Client: How does an antibody grip a mostly helical surface where glutamates sit right beside arginine and lysine? A charge that suits one neighbor could repel the next. The target is a bacterial ABM domain-containing protein.

Target sequence: MSVHVLIERRFKGSPYPEHLQAIANFRIRAMEQGGYIRGETFVSREDPREVLVLSVWSSAEQWEKWLACEERRKLEEEMAAYLDGDSRIRVLRMAADYVSEAYSAGAGGE

Starting antibody Fv: VH: DVHLQESGPGLVKPSQSLSLTCYVTGYSITRALTLTWIRQFPGNKLEWMGYIENSGKTKYNPSLKNRISITRDTSKNQFFLKLNSVTAEDTASYYCAASYYISSRRTIYWGQGTTLTVSS VL: QIVLTQSPAIMSASPGEKVTLTCSASSTKSIKSVYWYQQKPGSSPKLWIYSTSKLASGVPARFSGSGSGTSYSLTISSLEAEDGASYFCHQGFNYPYTFGGGTKLEIK

This is the structural model for those sequences.
């Protein structure tokens, strides 16, 4: 079951091209992992210090393996020098998948 | 909270093997990024000995690579250090540590340490 | 392997003073970041500063970290008696990972 992973980062100031390249380096390494499907990076129109990455993984397990990878740790720590606070991560599933599991599993039968 | 506790023999004779256990409570080690052993010599010098990653892959300090083994038992929520062919120079306090990604932050928990003396 | 040098090994200072501890890497390659640990006698090291400049939970705001490349520092803006401890820097970028020799900060 696929998951969508949302990563929110706030930079101390407007990011330089090298900071956005560092995020692209995350994607390059993530693409080498099992289960990566696609990803995009967005910069907020209202505040360019706010950068959002959306990626899609074939399963939560594949995302969790990447999250626990030491290579990812090093990339995140390298970027941390430029961030205002920690990155925020949300793991989301498609609403259709939620409905299918909740009602076909029989969790609230009469 | 995550709590780590080392356990070992306290005293080991030269040329024998040292075996230590790290007991982990509060969080499953299946969610750990790394499970690490560090030692501190008399005189306070710290040495990174090695770790086991979430994947099960190990990395060891090259100074120890032919003597060291780090393993885990996820069903018991424990991980282990084995150090072969010890000498007096292996006398140190031994610490286990576990790294987690909790609430979008990387957090590192250390045990309180256990002293090991190598003496005949 | 990368040697982290912390000098001096022992430093004394009085409450209220600004104190700066240094950590220098032996390699010209950047280690990208350092961790700092505080250790009091009889206790395990505690993570104090991570990713060069970020304070661990519960660390007082008088502490700060800075640096890049091969030169890093931990600064205490106004020393307090409870800050007496040994401080170690650590790098987790270039295998094998290493710790500095530590600086023991003594309160006068």

Consultant: It has to match charges locally and fit the nonpolar parts of those long side chains. All structures and binding outcomes here are computer predictions, not measurements. Numbering runs sequentially along each chain. Antibody residues are marked heavy or light, and unmarked ones belong to the target. Each design is compared with its parent sequence, the best so far.

Client: Light Y97 lies against K74 and hydrogen-bonds to it. Any binding benefit from light Y97R?

Consultant: No predicted benefit, no harm, so the parent sequence stays. The arginine forms a salt bridge with E70 but gives up K74 and sits near the positive R73. Those effects may cancel.

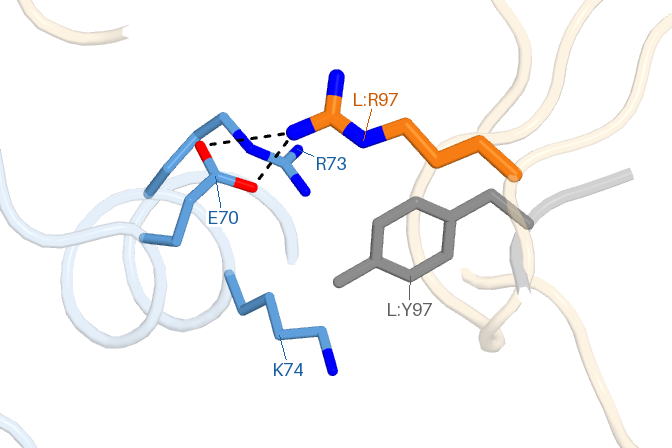
Light Y97R near E70, R73 and K74, with the old side chain gray, the new one orange and target residues blue. Only one of the repeated predictions is pictured each time, with dashes for its possible hydrogen bonds; the description keeps to bonds found in a majority of the models.

Client: Heavy T34 rests on E70, and light K54 hydrogen-bonds to the G85 backbone. If heavy T34K and light K54Y were made, would binding suffer?

Consultant: Yes, predicted binding would suffer badly. The antibody has no reliable placement, so I can't read new contacts or blame either mutation.

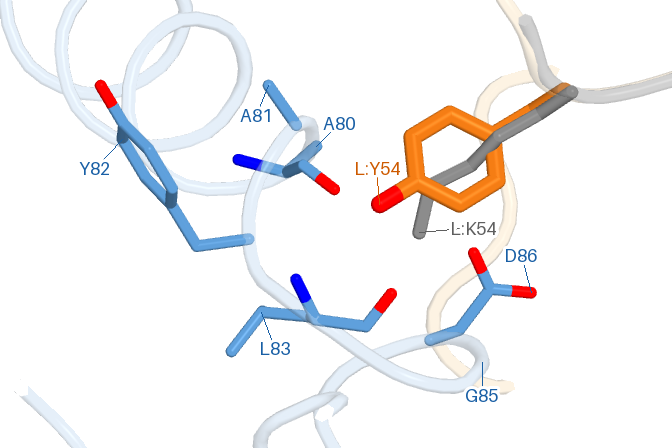
Light K54Y, laid onto the parent's pose, near A80, G85 and D86.

Client: Heavy T107, in CDR-H3, has no lasting target contact. With heavy T107E, does the binder become less sticky?

Consultant: No, it is predicted to become stickier, and this becomes the parent sequence. The glutamate makes no lasting contact either. Light S51 now meets E77, while hydrogen bonds from heavy S104 to I89 and light Y50 to D86 disappear. The contacts don't explain the gain, though an acid beside two loop arginines might alter how the loop sits.

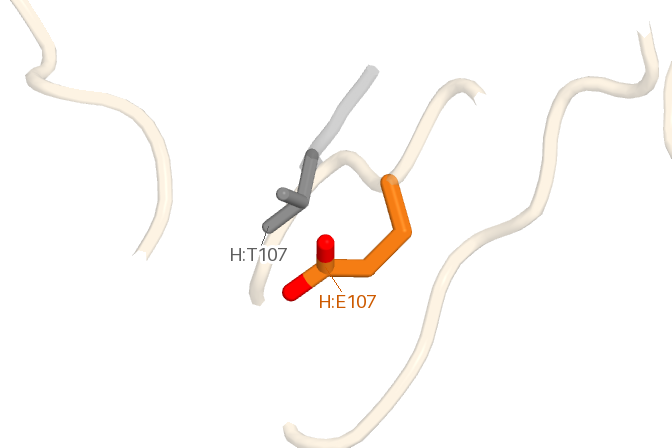
Heavy T107E, with no target residue close enough to draw.

Client: Heavy L33 touches A68 and R73, and heavy R106 also leans on R73. Any benefit from heavy L33F with heavy R106M?

Consultant: None. The pair is a large predicted liability. Both replacements keep those partners, and light S51 loses E77. That hardly explains the drop, but it suggests that touching the same residues doesn't guarantee an equally good fit.

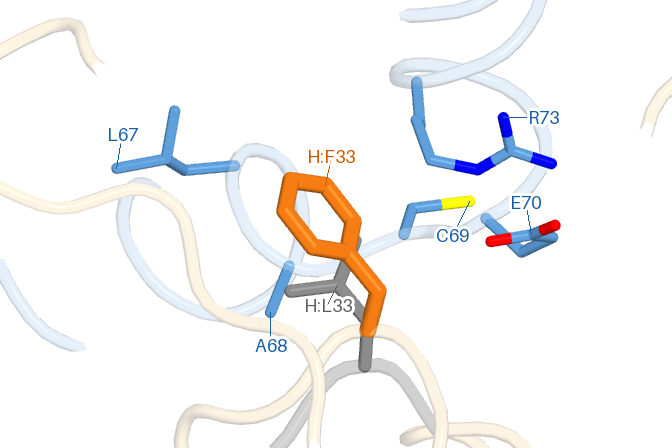
Heavy L33F beside A68, C69 and R73.

Client: Heavy S104 only grazes S87 and I89, while light S51 sits against E77. Would binding suffer with heavy S104Y and light S51D?

Consultant: Yes, severely in the prediction, which finds no dependable binding arrangement. Aspartate could repel E77, or tyrosine could crowd the loop, but the two effects aren't separated.

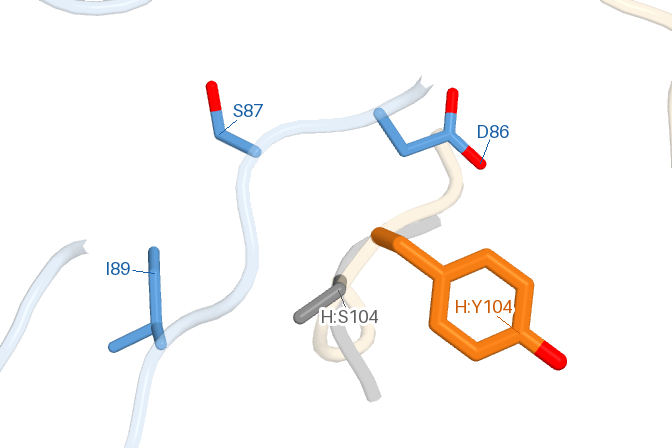
Heavy S104Y, laid onto the parent's pose, near D86, S87 and I89.

Client: Heavy Y101 covers L67 and I89. Light F93 touches K74, E77 and E78, and its backbone hydrogen-bonds to K74. Is the binder less sticky with heavy Y101I and light F93E?

Consultant: Yes, it is expected to be far less sticky, and its position becomes uncertain. Two aromatic rings go at once and an acid arrives near two glutamates, so either mutation could be responsible.

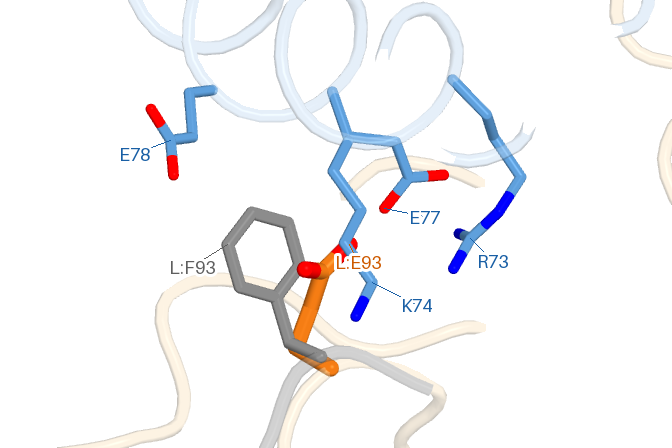
Light F93E with R73, K74, E77 and E78.

Client: Any benefit from heavy T34Y with heavy Y101H? The threonine meets E70, and the tyrosine meets L67 and I89.

Consultant: None. It's a major computed liability, with no trustworthy pose. A ring may not fit in the threonine's place, and histidine may cover the nonpolar patch less well, but neither idea is tested alone.

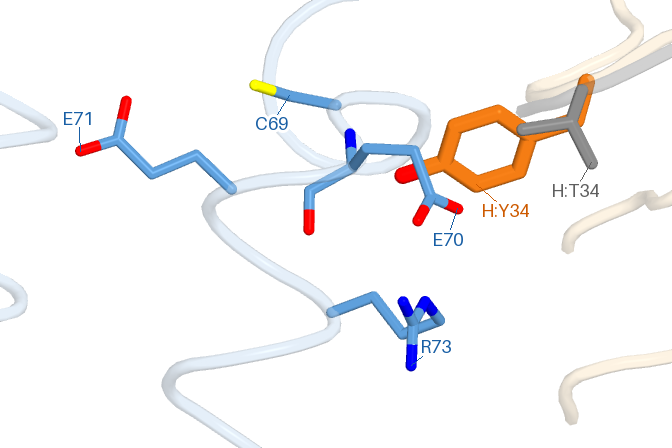
Heavy T34Y, laid onto the parent's pose, near C69, E70, E71 and R73.

Client: Suppose heavy L33F, at the A68 and R73 contact, joins heavy S104R, where serine skims S87 and I89. Would binding suffer?

Consultant: Yes, modelled binding would fall sharply, without a convincing placement. Both designs containing heavy L33F fare poorly, which casts suspicion on the larger ring, but each carries another mutation.

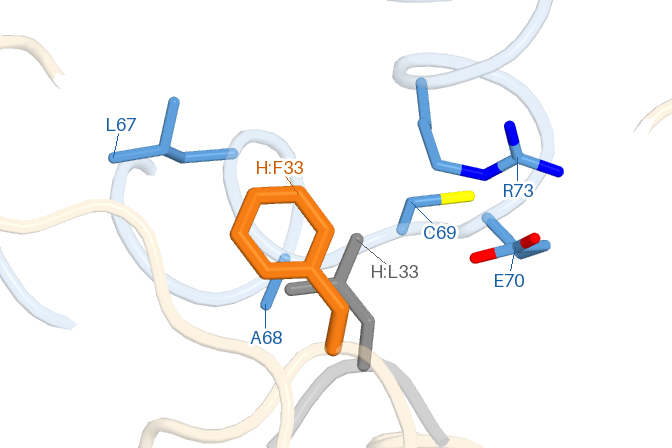
Heavy L33F with L67, A68, E70 and R73.

Client: Heavy E53 lies against E70, acid beside acid. Does heavy E53N make the binder less sticky?

Consultant: Yes, much less sticky by prediction, and no clear pose emerges. Removing an apparent charge conflict isn't automatically helpful. The glutamate's reach may matter, or its charge may help organize nearby antibody residues.

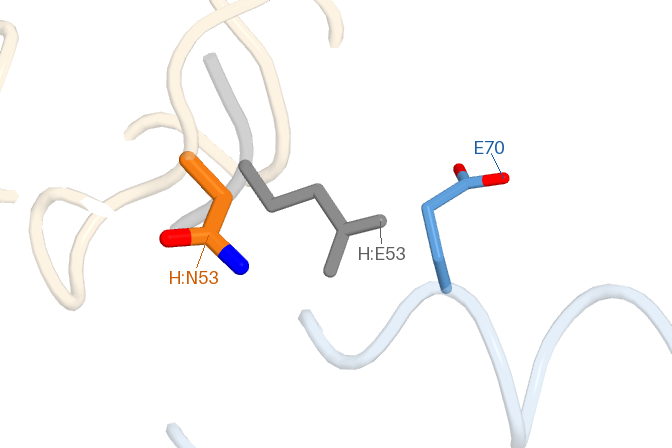
Heavy E53N, laid onto the parent's pose, beside E70.

Client: Heavy Y100 has no persistent target contact, and light G92 hydrogen-bonds to R73 through its backbone. Any benefit from heavy Y100N with light G92S?

Consultant: Yes, a predicted benefit, and both mutations enter the parent sequence. The asparagine stays off the target, while the serine keeps the backbone bond and adds its own hydrogen bond to R73. Heavy E53 now bonds to the E70 backbone, heavy L33 reaches C69, and heavy Y101 trades I89 for A68. Heavy K59 no longer sits close to the like-charged K74, though light S33 loses a bond to E77. The serine's extra bond is a plausible cause, but the credit belongs to the pair.

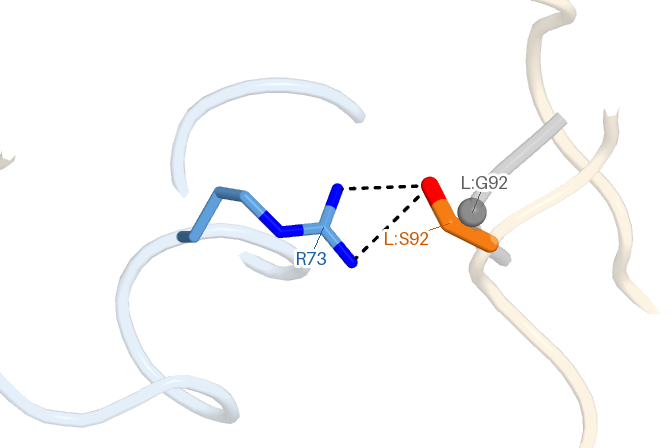
Light G92S beside R73.

Client: Heavy R106 now forms a salt bridge with E77 while lying against the positive R73. If heavy R106P were made, would binding suffer?

Consultant: Yes, predicted binding would suffer. Proline makes no steady contact, and heavy L33 loses A68, C69 and R73, although heavy R31 gains a salt bridge with E64. The arginine's bridge and packing seem worth more than relief from repulsion, and proline may also reshape the loop.

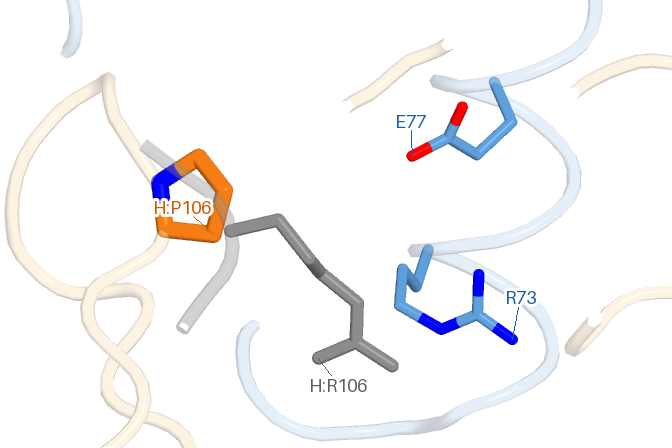
Heavy R106P with R73 and E77.

Client: Heavy Y101 currently rests on L67 and A68. With heavy Y101K, does the binder become less sticky?

Consultant: Yes, far less sticky in the model. Lysine only brushes L67, and light K32 loses its salt bridge with E78, though light F93 picks up contact there. A flexible, charged side chain is probably a poor cover for this nonpolar patch.

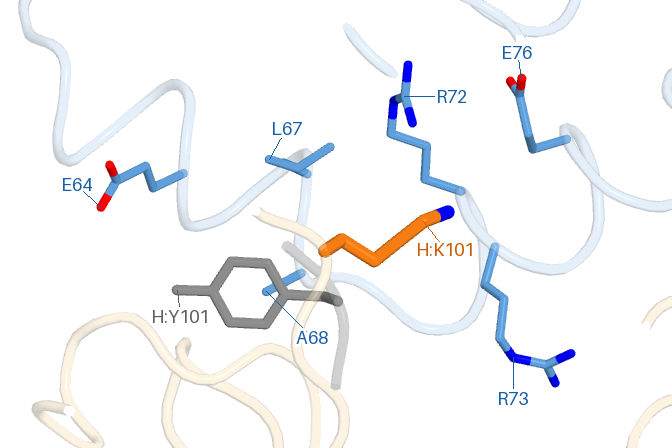
Heavy Y101K near E64, L67, A68 and R73.

Client: Heavy N54 touches A68. Light Y97 lies along K74 and hydrogen-bonds to both it and E70. Any benefit from heavy N54Q with light Y97S?

Consultant: None. Together they are a serious predicted liability, leaving the pose unresolved. Serine may be too short to stand in for tyrosine as arginine can, but the longer glutamine could also be at fault.

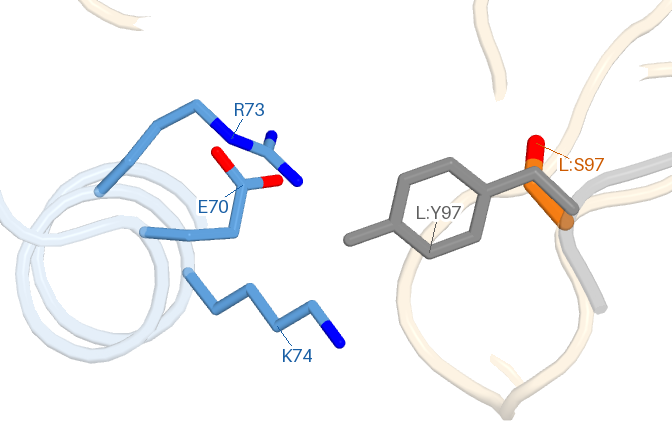
Light Y97S with E70, R73 and K74.

Client: Heavy S104 just reaches D86, and light S92 makes two hydrogen bonds to R73. Would binding suffer with heavy S104Y and light S92W?

Consultant: Yes, it is expected to suffer greatly. The tyrosine meets R88, and the tryptophan lies against R73, keeping only the backbone bond. Heavy K59 gains a salt bridge with E70, but heavy L33 loses C69 and R73, and heavy Y51 loses E70. The added bulk may shift the antibody off its better contacts.

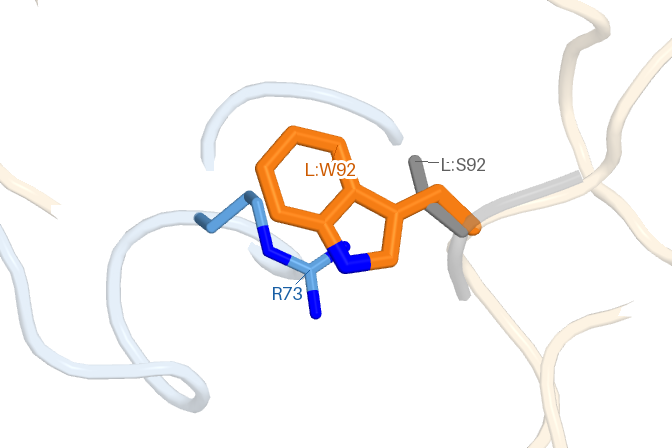
Light S92W beside R73, with the parent laid onto the new pose.

Client: What about heavy Y101S with light F93E? The tyrosine covers L67 and A68, and the phenylalanine covers K74 and E77. Is that less sticky?

Consultant: Yes, the computed loss is large. Serine still touches L67 and A68. Glutamate keeps the backbone bond to K74 but loses the ring's packing and sits near E77, probably repelling it. Heavy L33 also loses A68, C69 and R73.

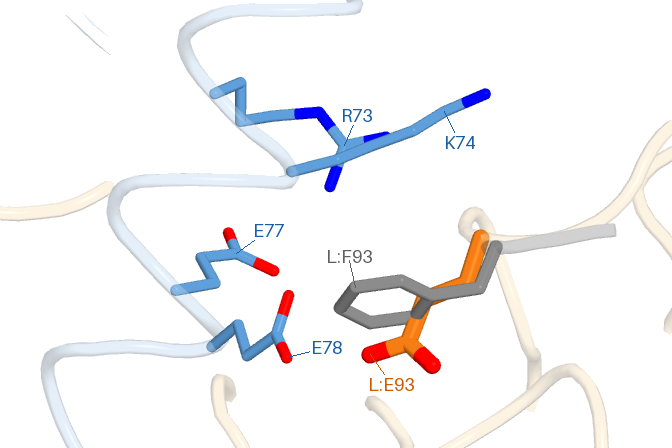
Light F93E among R73, K74, E77 and E78.

Client: Any benefit from heavy Y101S alone, at that same L67 and A68 contact?

Consultant: None. It's a predicted liability, though milder than the pair, which suggests that light F93E adds harm of its own. Serine keeps both partners, but heavy L33 again loses its three, despite a new salt bridge from heavy R31 to E64. The tyrosine ring may help seat the neighboring loop as well as cover the patch.

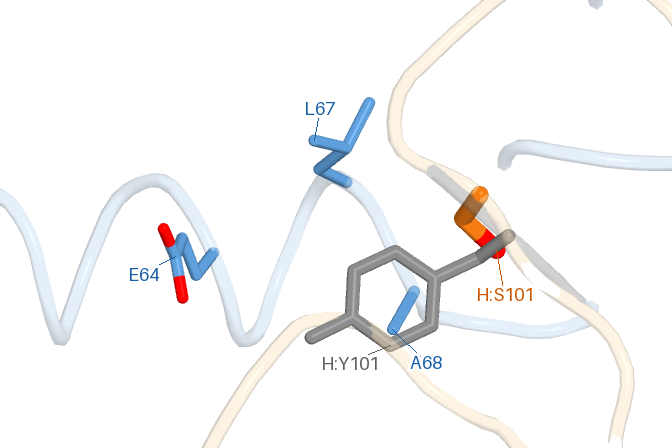
Heavy Y101S with E64, L67 and A68.

Client: If heavy R106L replaced the arginine that lies against R73 and pairs with E77, would binding suffer?

Consultant: Yes, predicted binding would drop steeply. Leucine scarcely reaches E77, heavy E53 loses its bond to the E70 backbone, and heavy Y101 loses A68. As with proline, the missing salt bridge is a likely cause, though the contacts don't show why leucine costs more.

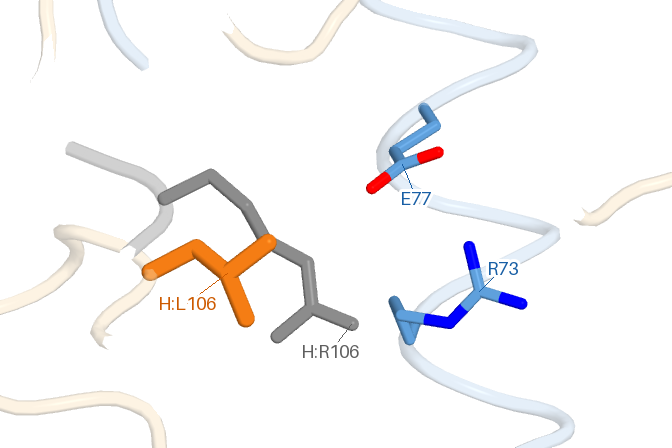
Heavy R106L with R73 and E77.

Client: Which design is best overall?

Consultant: The one carrying heavy T107E, heavy Y100N and light G92S. It is predicted to bind far better than the start, with a confidently modelled interface.

Final sequence: VH: DVHLQESGPGLVKPSQSLSLTCYVTGYSITRALTLTWIRQFPGNKLEWMGYIENSGKTKYNPSLKNRISITRDTSKNQFFLKLNSVTAEDTASYYCAASNYISSRREIYWGQGTTLTVSS VL: QIVLTQSPAIMSASPGEKVTLTCSASSTKSIKSVYWYQQKPGSSPKLWIYSTSKLASGVPARFSGSGSGTSYSLTISSLEAEDGASYFCHQSFNYPYTFGGGTKLEIK

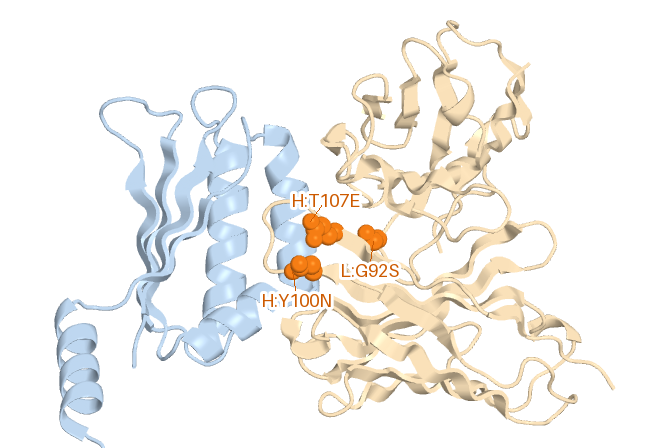
The final complex, with the target pale blue, the binder pale orange and side chains that differ from the start as orange spheres.

Client: So what does this target want from a binder?

Consultant: The predictions favor nonpolar cover around L67 and A68, from the ring of heavy Y101 and the leucine at heavy 33, with heavy N54 alongside. E70 is held by heavy Y51 and the long, acidic heavy E53. R73 takes hydrogen bonds from the small light S92. K74 suits the aromatic light F93 and Y97, although arginine is tolerated at light 97. The remaining acids pair with positive side chains: E77 with heavy R106, helped by a hydrogen bond from light Y35, E78 with light K32, and D86 with light K54. Away from the contact surface, they favor glutamate at heavy 107, while asparagine at heavy 100 is supported only alongside light S92.

They disfavor lysine or serine at heavy 101, proline or leucine at heavy 106, asparagine at heavy 53 and, probably, an acid at light 93. Larger side chains at heavy 33, 34 and 104 or light 92 look risky, but appear only in paired mutations. Above all, avoid removing a charge just because a like charge is nearby, since that side chain may be holding something else in place.